The target is a DUF4783 domain-containing protein from Pinibacter, possibly a single domain of it.

Target sequence: MKLSIIGLLLTVFLVVNRDPKPEVAEMDSIVTALKYGDAGMLSRFFDSRIDIELPDKSDNFSRVQAQMILKDFFTNNVVQDFEIKHKGEKSGSQYCIGILMTKSGKYRTTLFMKQKGDKQLLQEISFQFTE

Starting minibinder: MNLKEFAEKLLSYLKEGKSPEEVKKLMEDFKKEAEKGGSIKSRLNTKLTIIQMMIYDQSPEGLKEYLEDYLKSN

In silico complex, binder last:
């Protein structure tokens, strides 16, 4: 049984266009990016500058620098999973604290976001080696 | 008092069952003292903001876990 080409295209088009993309929580997307070790996906949520703390480097970086630093970090620490331990939201700020599980060890990860206009933007991300 | 010493004292308050008002006062006193030297560095301010959010969320078990994990690593 074959669907008509027009009927199939309309069905696919309606499904794709019915999901409201603006309602996806930014924190959920950031957690997904951490699970995949995807610095490019993370960079979508950077403010113009972002504080990054790594075991050997801690500074305020531009978006482009931050993406390259985090890509290098994920290259050297292949991510296996991310487990949320605590999260919260108050007065336009959000935080998430979790454990990044990598082939080279575990890192306690802290995310801090602030509301800027209509967007939640990542202000700080830190990784502290724990085991 | 540094951040580690503050974390130890805050954890002690939580274990002793100090009132929410006493816990909030400890946090506010520490933040005030940290600000006397000028602007608090961004990373310290972020940590203090997160701890403050956990205090006002009234989730003492989550805050205890956070402080215990911090102290294990520092």

Every structure and effect described here was computed by comparing predicted interfaces, and none was measured.

## Round 1: M53A and M54L

The first swaps changed neighboring methionines on the binder's third helix. Met53 lay against the target's Glu89, Ser93 and Tyr95, and Met54 against its His86 and Tyr95.

The variant scored far below the starting design, which remained the template, the best design so far and the base for the next swaps. No reliable bound arrangement emerged. Alanine may have left a gap, or branched leucine may have fitted poorly where flexible methionine had been.

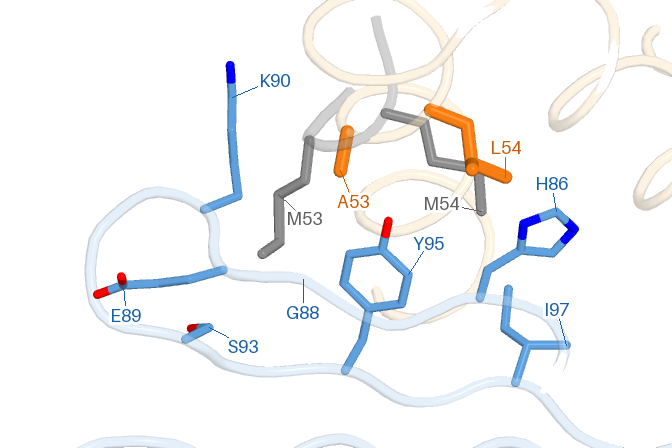
M53A and M54L near the target's His86, Glu89, Ser93 and Tyr95, with old side chains gray, new ones orange and target residues blue. The close-ups each come from a single predicted structure, whose polar contacts are dashed; some don't hold up in repeat predictions, and the text doesn't count them.

## Round 2: M53Y and E65R

Met53 became tyrosine. On the binder's fourth helix, Glu65, which formed a salt bridge with the target's Lys85 and touched its His86, became arginine.

The calculation strongly disfavored the pair, and both were dropped. The binder could not be placed with confidence. A rigid ring may have crowded position 53, and arginine would have brought a positive charge toward Lys85, but either could have been responsible.

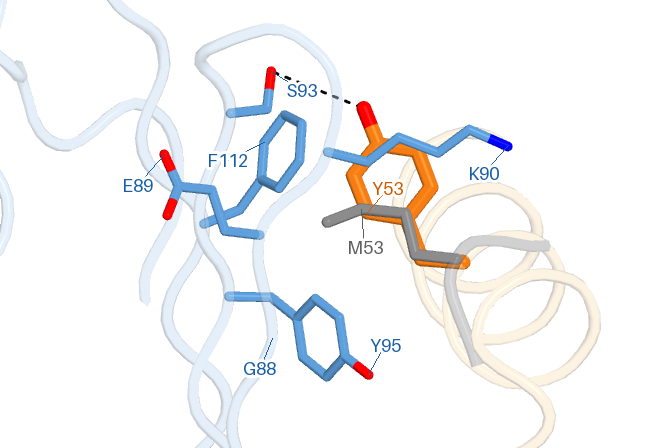
M53Y beside the target's Glu89, Ser93 and Tyr95.

## Round 3: D69E

Binder Asp69, on the fourth helix, rested against the target's Arg108. Glutamate kept the charge and added a carbon.

The variant scored level with the template and was not kept. Glu69 still touched Arg108 and added a backbone hydrogen bond with the target's Gln128. Binder Glu65 left Lys85 and His86 to pair with Arg108, while binder Lys47 gained a salt bridge to the target's Glu124 and binder Thr46 lost its hydrogen bond there. Gains and losses seem to have canceled.

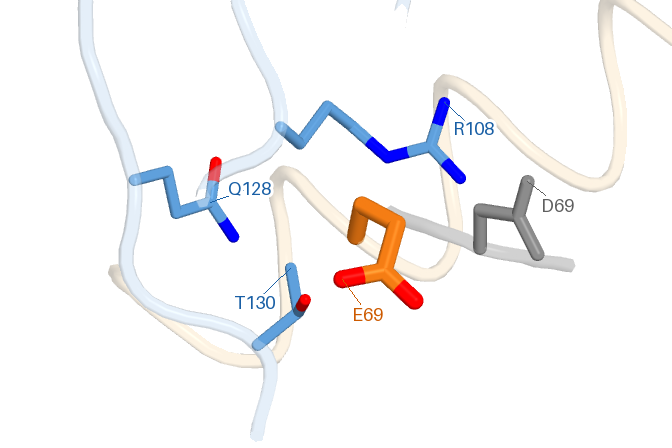
D69E with the target's Arg108, Gln128 and Thr130.

## Round 4: M54R

Binder Met54, lying against the target's His86 and Tyr95, was swapped alone for arginine.

This was predicted to destabilize the complex severely, so methionine stayed. There was no trustworthy pose to inspect. Arginine's charged tip is costly to shield from water, which probably made it a poor match for a spot against these rings.

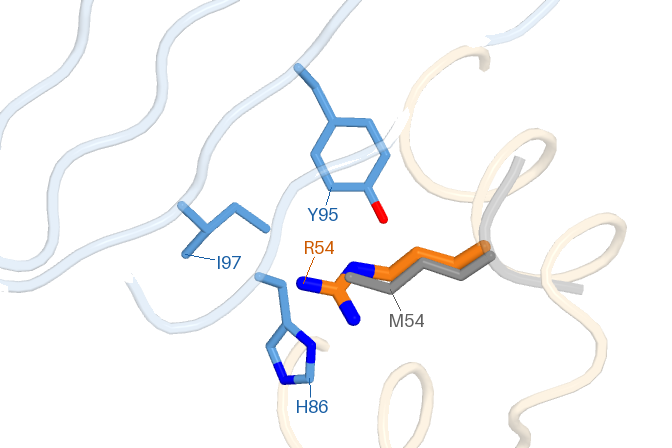
M54R among the target's His86, Tyr95 and Ile97.

## Round 5: T46Y and M53V

Thr46, on the binder's third helix, touched the target's Phe112 and hydrogen-bonded to its Glu124. It became tyrosine, while Met53 became valine.

The pair underperformed in silico and was discarded, again without a dependable pose. Tyrosine may have been too large for position 46, or valine too short to cover the surface Met53 had reached.

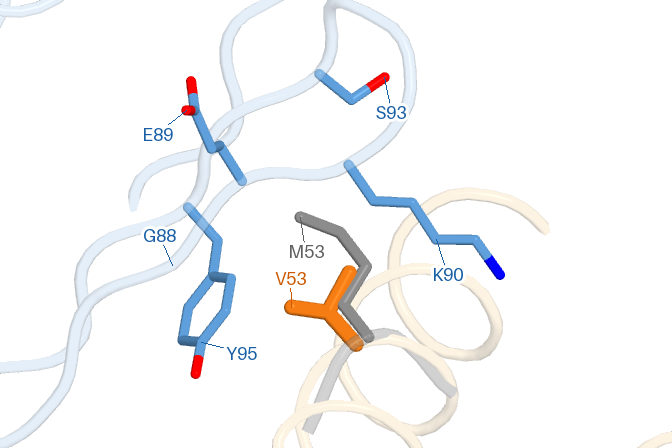
M53V next to the target's Glu89, Ser93 and Tyr95.

## Round 6: E65D and D69F

Both swaps fell on the binder's fourth helix, where Glu65 met the target's Lys85 and His86, and Asp69 its Arg108.

The variant scored above the template and replaced it. Asp65 formed a salt bridge with Arg108, and Phe69 lay against Arg108 and Gln128. An aromatic ring can cover the long, partly nonpolar side chains of arginine and glutamine, so the pair plausibly gave Arg108 both a charge partner and a packing partner. Neither swap could be credited alone.

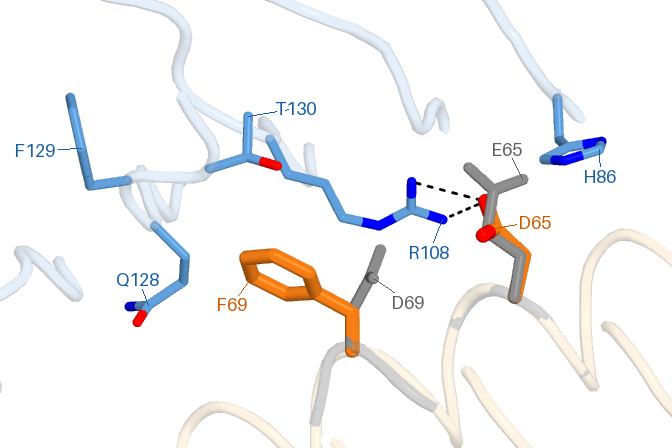
E65D and D69F with the target's His86, Arg108 and Gln128, the old binder laid onto the new pose.

## Round 7: T46N

In the new template, binder Thr46 touched the target's Phe112 and Glu124 without a hydrogen bond. It became asparagine.

The swap was expected to enhance affinity and was carried forward. Asn46 kept those contacts and added hydrogen bonds to the target's Asp51 and Glu124. Its amide reaches farther than threonine's hydroxyl and can donate to both acids, which likely explains the gain.

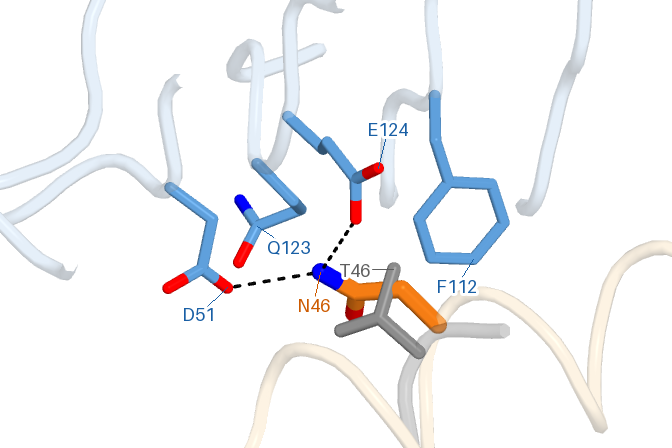
T46N with the target's Asp51, Phe112 and Glu124.

## Round 8: I40E and N46T

Ile40, in a binder loop with no lasting target contact, became glutamate. Asn46, bonded to the target's Asp51 and Glu124, returned to threonine.

The calculation disfavored this variant, and the template stood. Glu40 found no steady partner, Thr46 kept the packing but lost the hydrogen bonds, and binder Phe69 slipped off the target's Thr130. Given round 7, losing the amide was the likelier cause, though Glu40 may have contributed.

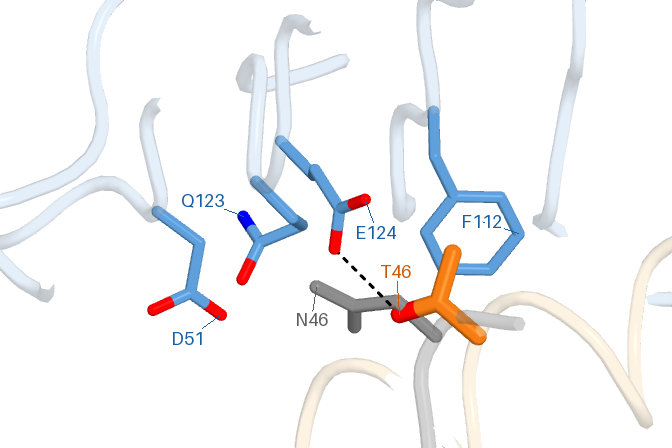
N46T beside the target's Asp51, Phe112 and Glu124.

## Round 9: T49W and F69D

Thr49, on the binder's third helix, sat against the target's Phe112 and became tryptophan. Phe69, covering the target's Arg108, Gln128 and Thr130, returned to aspartate.

The result scored far below the template and was set aside. The prediction settled on no convincing complex. Tryptophan may have been too bulky beside Phe112, and aspartate gave up the ring's broad surface.

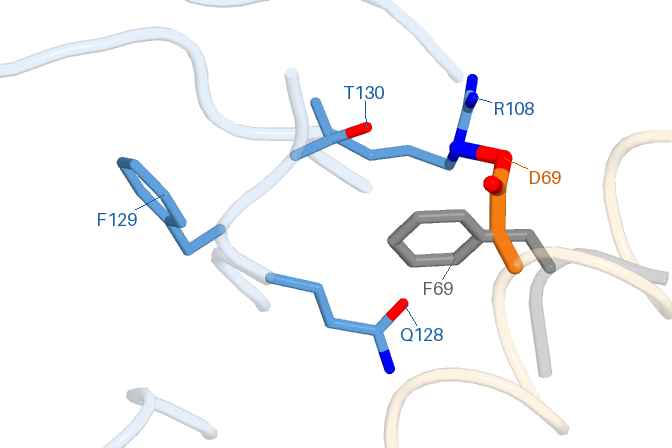
F69D near the target's Arg108, Gln128 and Thr130.

## Round 10: R43S and N46S

Two residues on the binder's third helix became serine: Arg43, then touching the target's Asp51 and Ser58, and Asn46, bonded to Asp51 and Glu124.

The calculation had no real preference, so the template was unchanged. Ser46 kept its packing without the hydrogen bonds, and binder Met53 lost touch with the target's Gln94. Ser43, however, made a backbone hydrogen bond with Asp51 and also bonded to the target's Glu53 and Glu124. It may have taken over the job of satisfying this acidic patch.

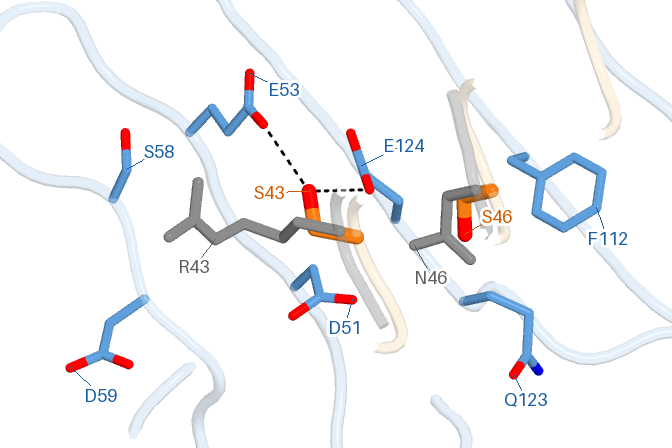
R43S and N46S with the target's Asp51, Glu53, Phe112 and Glu124.

## Round 11: Y56H

Tyr56, on the binder's third helix, leaned on the target's Lys90 and was swapped for histidine.

Predicted binding was about the same, and tyrosine was retained. His56 touched the same lysine, suggesting that either ring was enough for this contact.

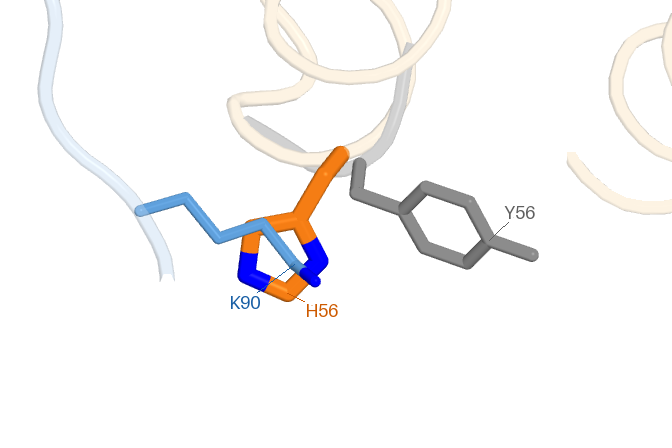
Y56H beside the target's Lys90.

## Round 12: T49R and F69V

Binder Thr49, against the target's Phe112, became arginine. Phe69, spread over the target's Arg108, Gln128 and Thr130, became valine.

The pair badly underperformed in silico and was not adopted. Arg49 still touched Phe112 and hydrogen-bonded to the target's Ser93 and the backbone of its Lys90. Val69 reached only Arg108, which binder Tyr66 now also contacted. The added contacts leave so large a drop hard to explain. As in round 9, a larger residue at 49 came with loss of the ring at 69, and either may have been costly.

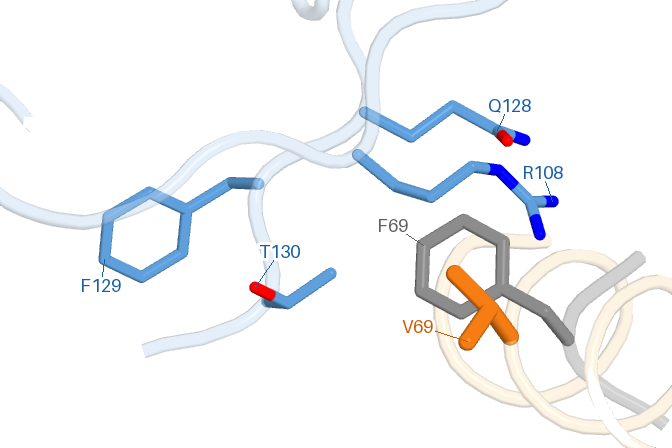
F69V with the target's Arg108, Gln128 and Thr130.

## Round 13: D57N

Asp57, late in the binder's third helix, had no consistent target contact. Asparagine kept its shape and removed its charge.

This was predicted to stabilize the complex, and the variant became the template. Asn57 hydrogen-bonded to the backbone of the target's Glu89. An amide can donate a hydrogen bond where a carboxylate cannot, and removing a negative charge near a glutamate may also have helped.

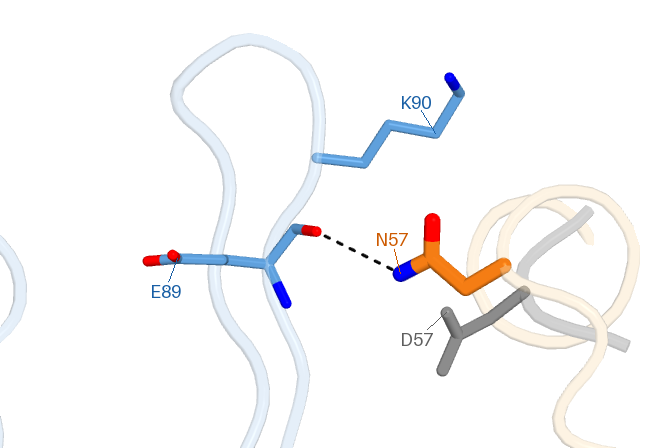
D57N next to the target's Glu89 and Lys90.

## Round 14: R43S and M53I

Binder Arg43, resting on the target's Asp51, became serine. Met53, by now touching the target's Glu89, Lys90, Ser93, Gln94 and Tyr95, became isoleucine.

The variant outperformed the template in silico, and both swaps were kept. Ser43 only grazed the acidic patch. Ile53 traded Gln94 for the target's Gly88 and held the other contacts, while binder Asp65 lost a hydrogen bond to the target's His86. Isoleucine may have filled the site snugly with less flexibility than methionine, but the gain could not be assigned to one swap.

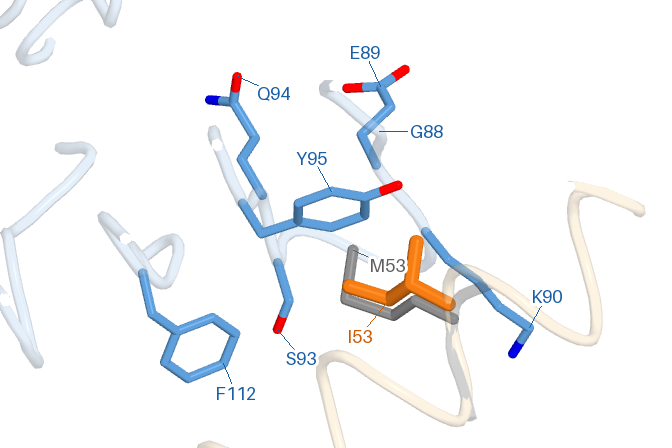
M53I among the target's Gly88, Glu89, Lys90, Ser93, Gln94 and Tyr95.

## Round 15: S59D and G62A

Ser59, in the loop between the binder's third and fourth helices, had no stable target contact and became aspartate. Gly62, on the fourth helix, just brushed the target's His86 and became alanine.

The calculation favored the pair, making it the new template. Ala62 settled against His86, binder Asp65 regained its hydrogen bond there, and Asp59 faintly touched the target's Tyr95. Alanine's methyl group may have filled a gap and steadied the helix, while aspartate often caps the start of a helix well. Their separate effects were not tested.

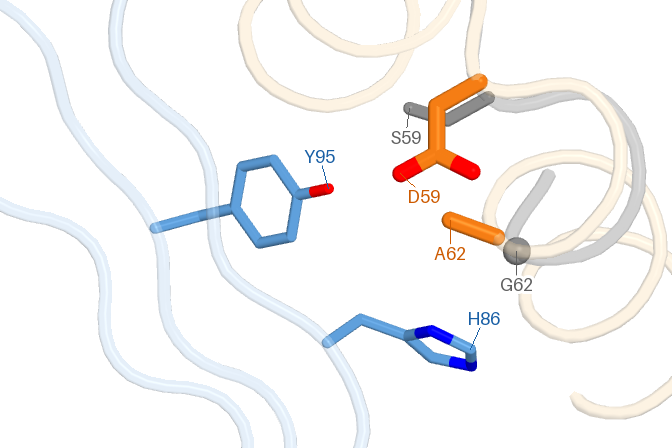
G62A and S59D with the target's His86 and Tyr95.

## Round 16: P60T and S73I

These swaps lay at opposite ends of the binder's fourth helix, where neither Pro60 nor Ser73 had a steady target contact.

The variant scored on a par with the template, and neither swap was kept. Thr60 found no partner. Ile73 reached the target's Gln128, but this contact at the rim apparently added little.

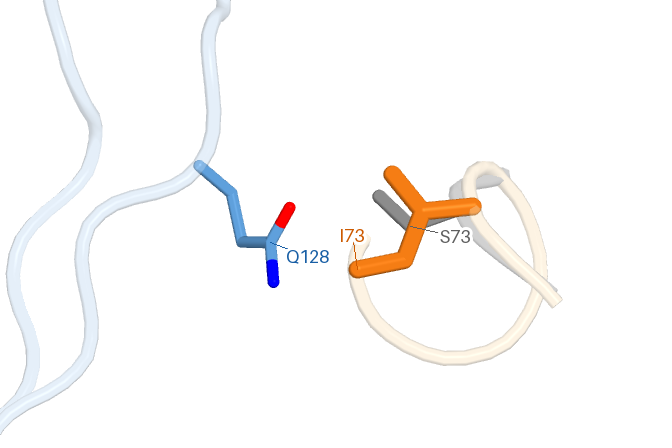
S73I beside the target's Gln128.

## What the target wants

The best design came from round 15 and scored far above the start, with a confidently predicted interface. It carried R43S, T46N, M53I, D57N, S59D, G62A, E65D and D69F.

Final sequence: MNLKEFAEKLLSYLKEGKSPEEVKKLMEDFKKEAEKGGSIKSSLNNKLTIIQIMIYNQDPEALKDYLEFYLKSN

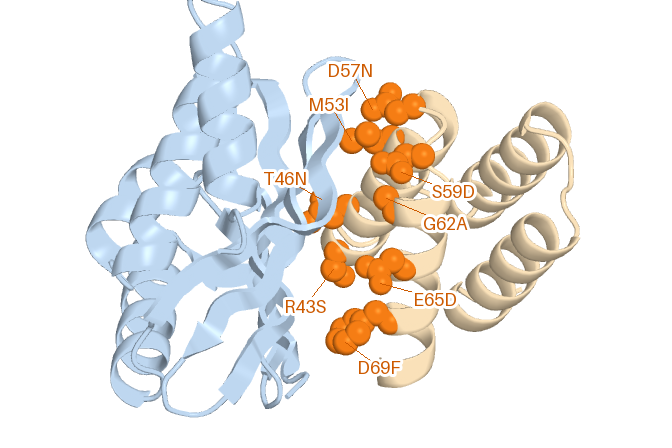
The whole final complex, with the target pale blue, the binder pale orange and side chains that differ from the start as orange spheres.

The predictions favored a binder that laid two helices across the target's strands with a nonpolar center: Thr49 and Ile50 on the target's Phe112, Ile50, Ile53 and Met54 on its Tyr95, and Tyr66 on its Ile97. Small Ala62 against the target's His86 and a ring at 56 against its Lys90 extended that surface.

Around the center, the calculation preferred matched polar partners. The target's acidic Asp51, Glu53 and Glu124 were met by binder Ser42, Asn46 and Lys47, and its Glu89 backbone by Asn57. Its basic Lys85 and Arg108 paired with binder Asp65, while Phe69 covered Arg108 and Gln128. The amides at 46 and 57 had the clearest support, since each improved the prediction alone.

The clearest thing to avoid, by these predictions, was arginine at 54. Other warnings came from paired swaps and were less certain: bulky residues at 46 or 49, alanine, valine or tyrosine at 53, leucine at 54, a positive charge at 65, and giving up the ring at 69.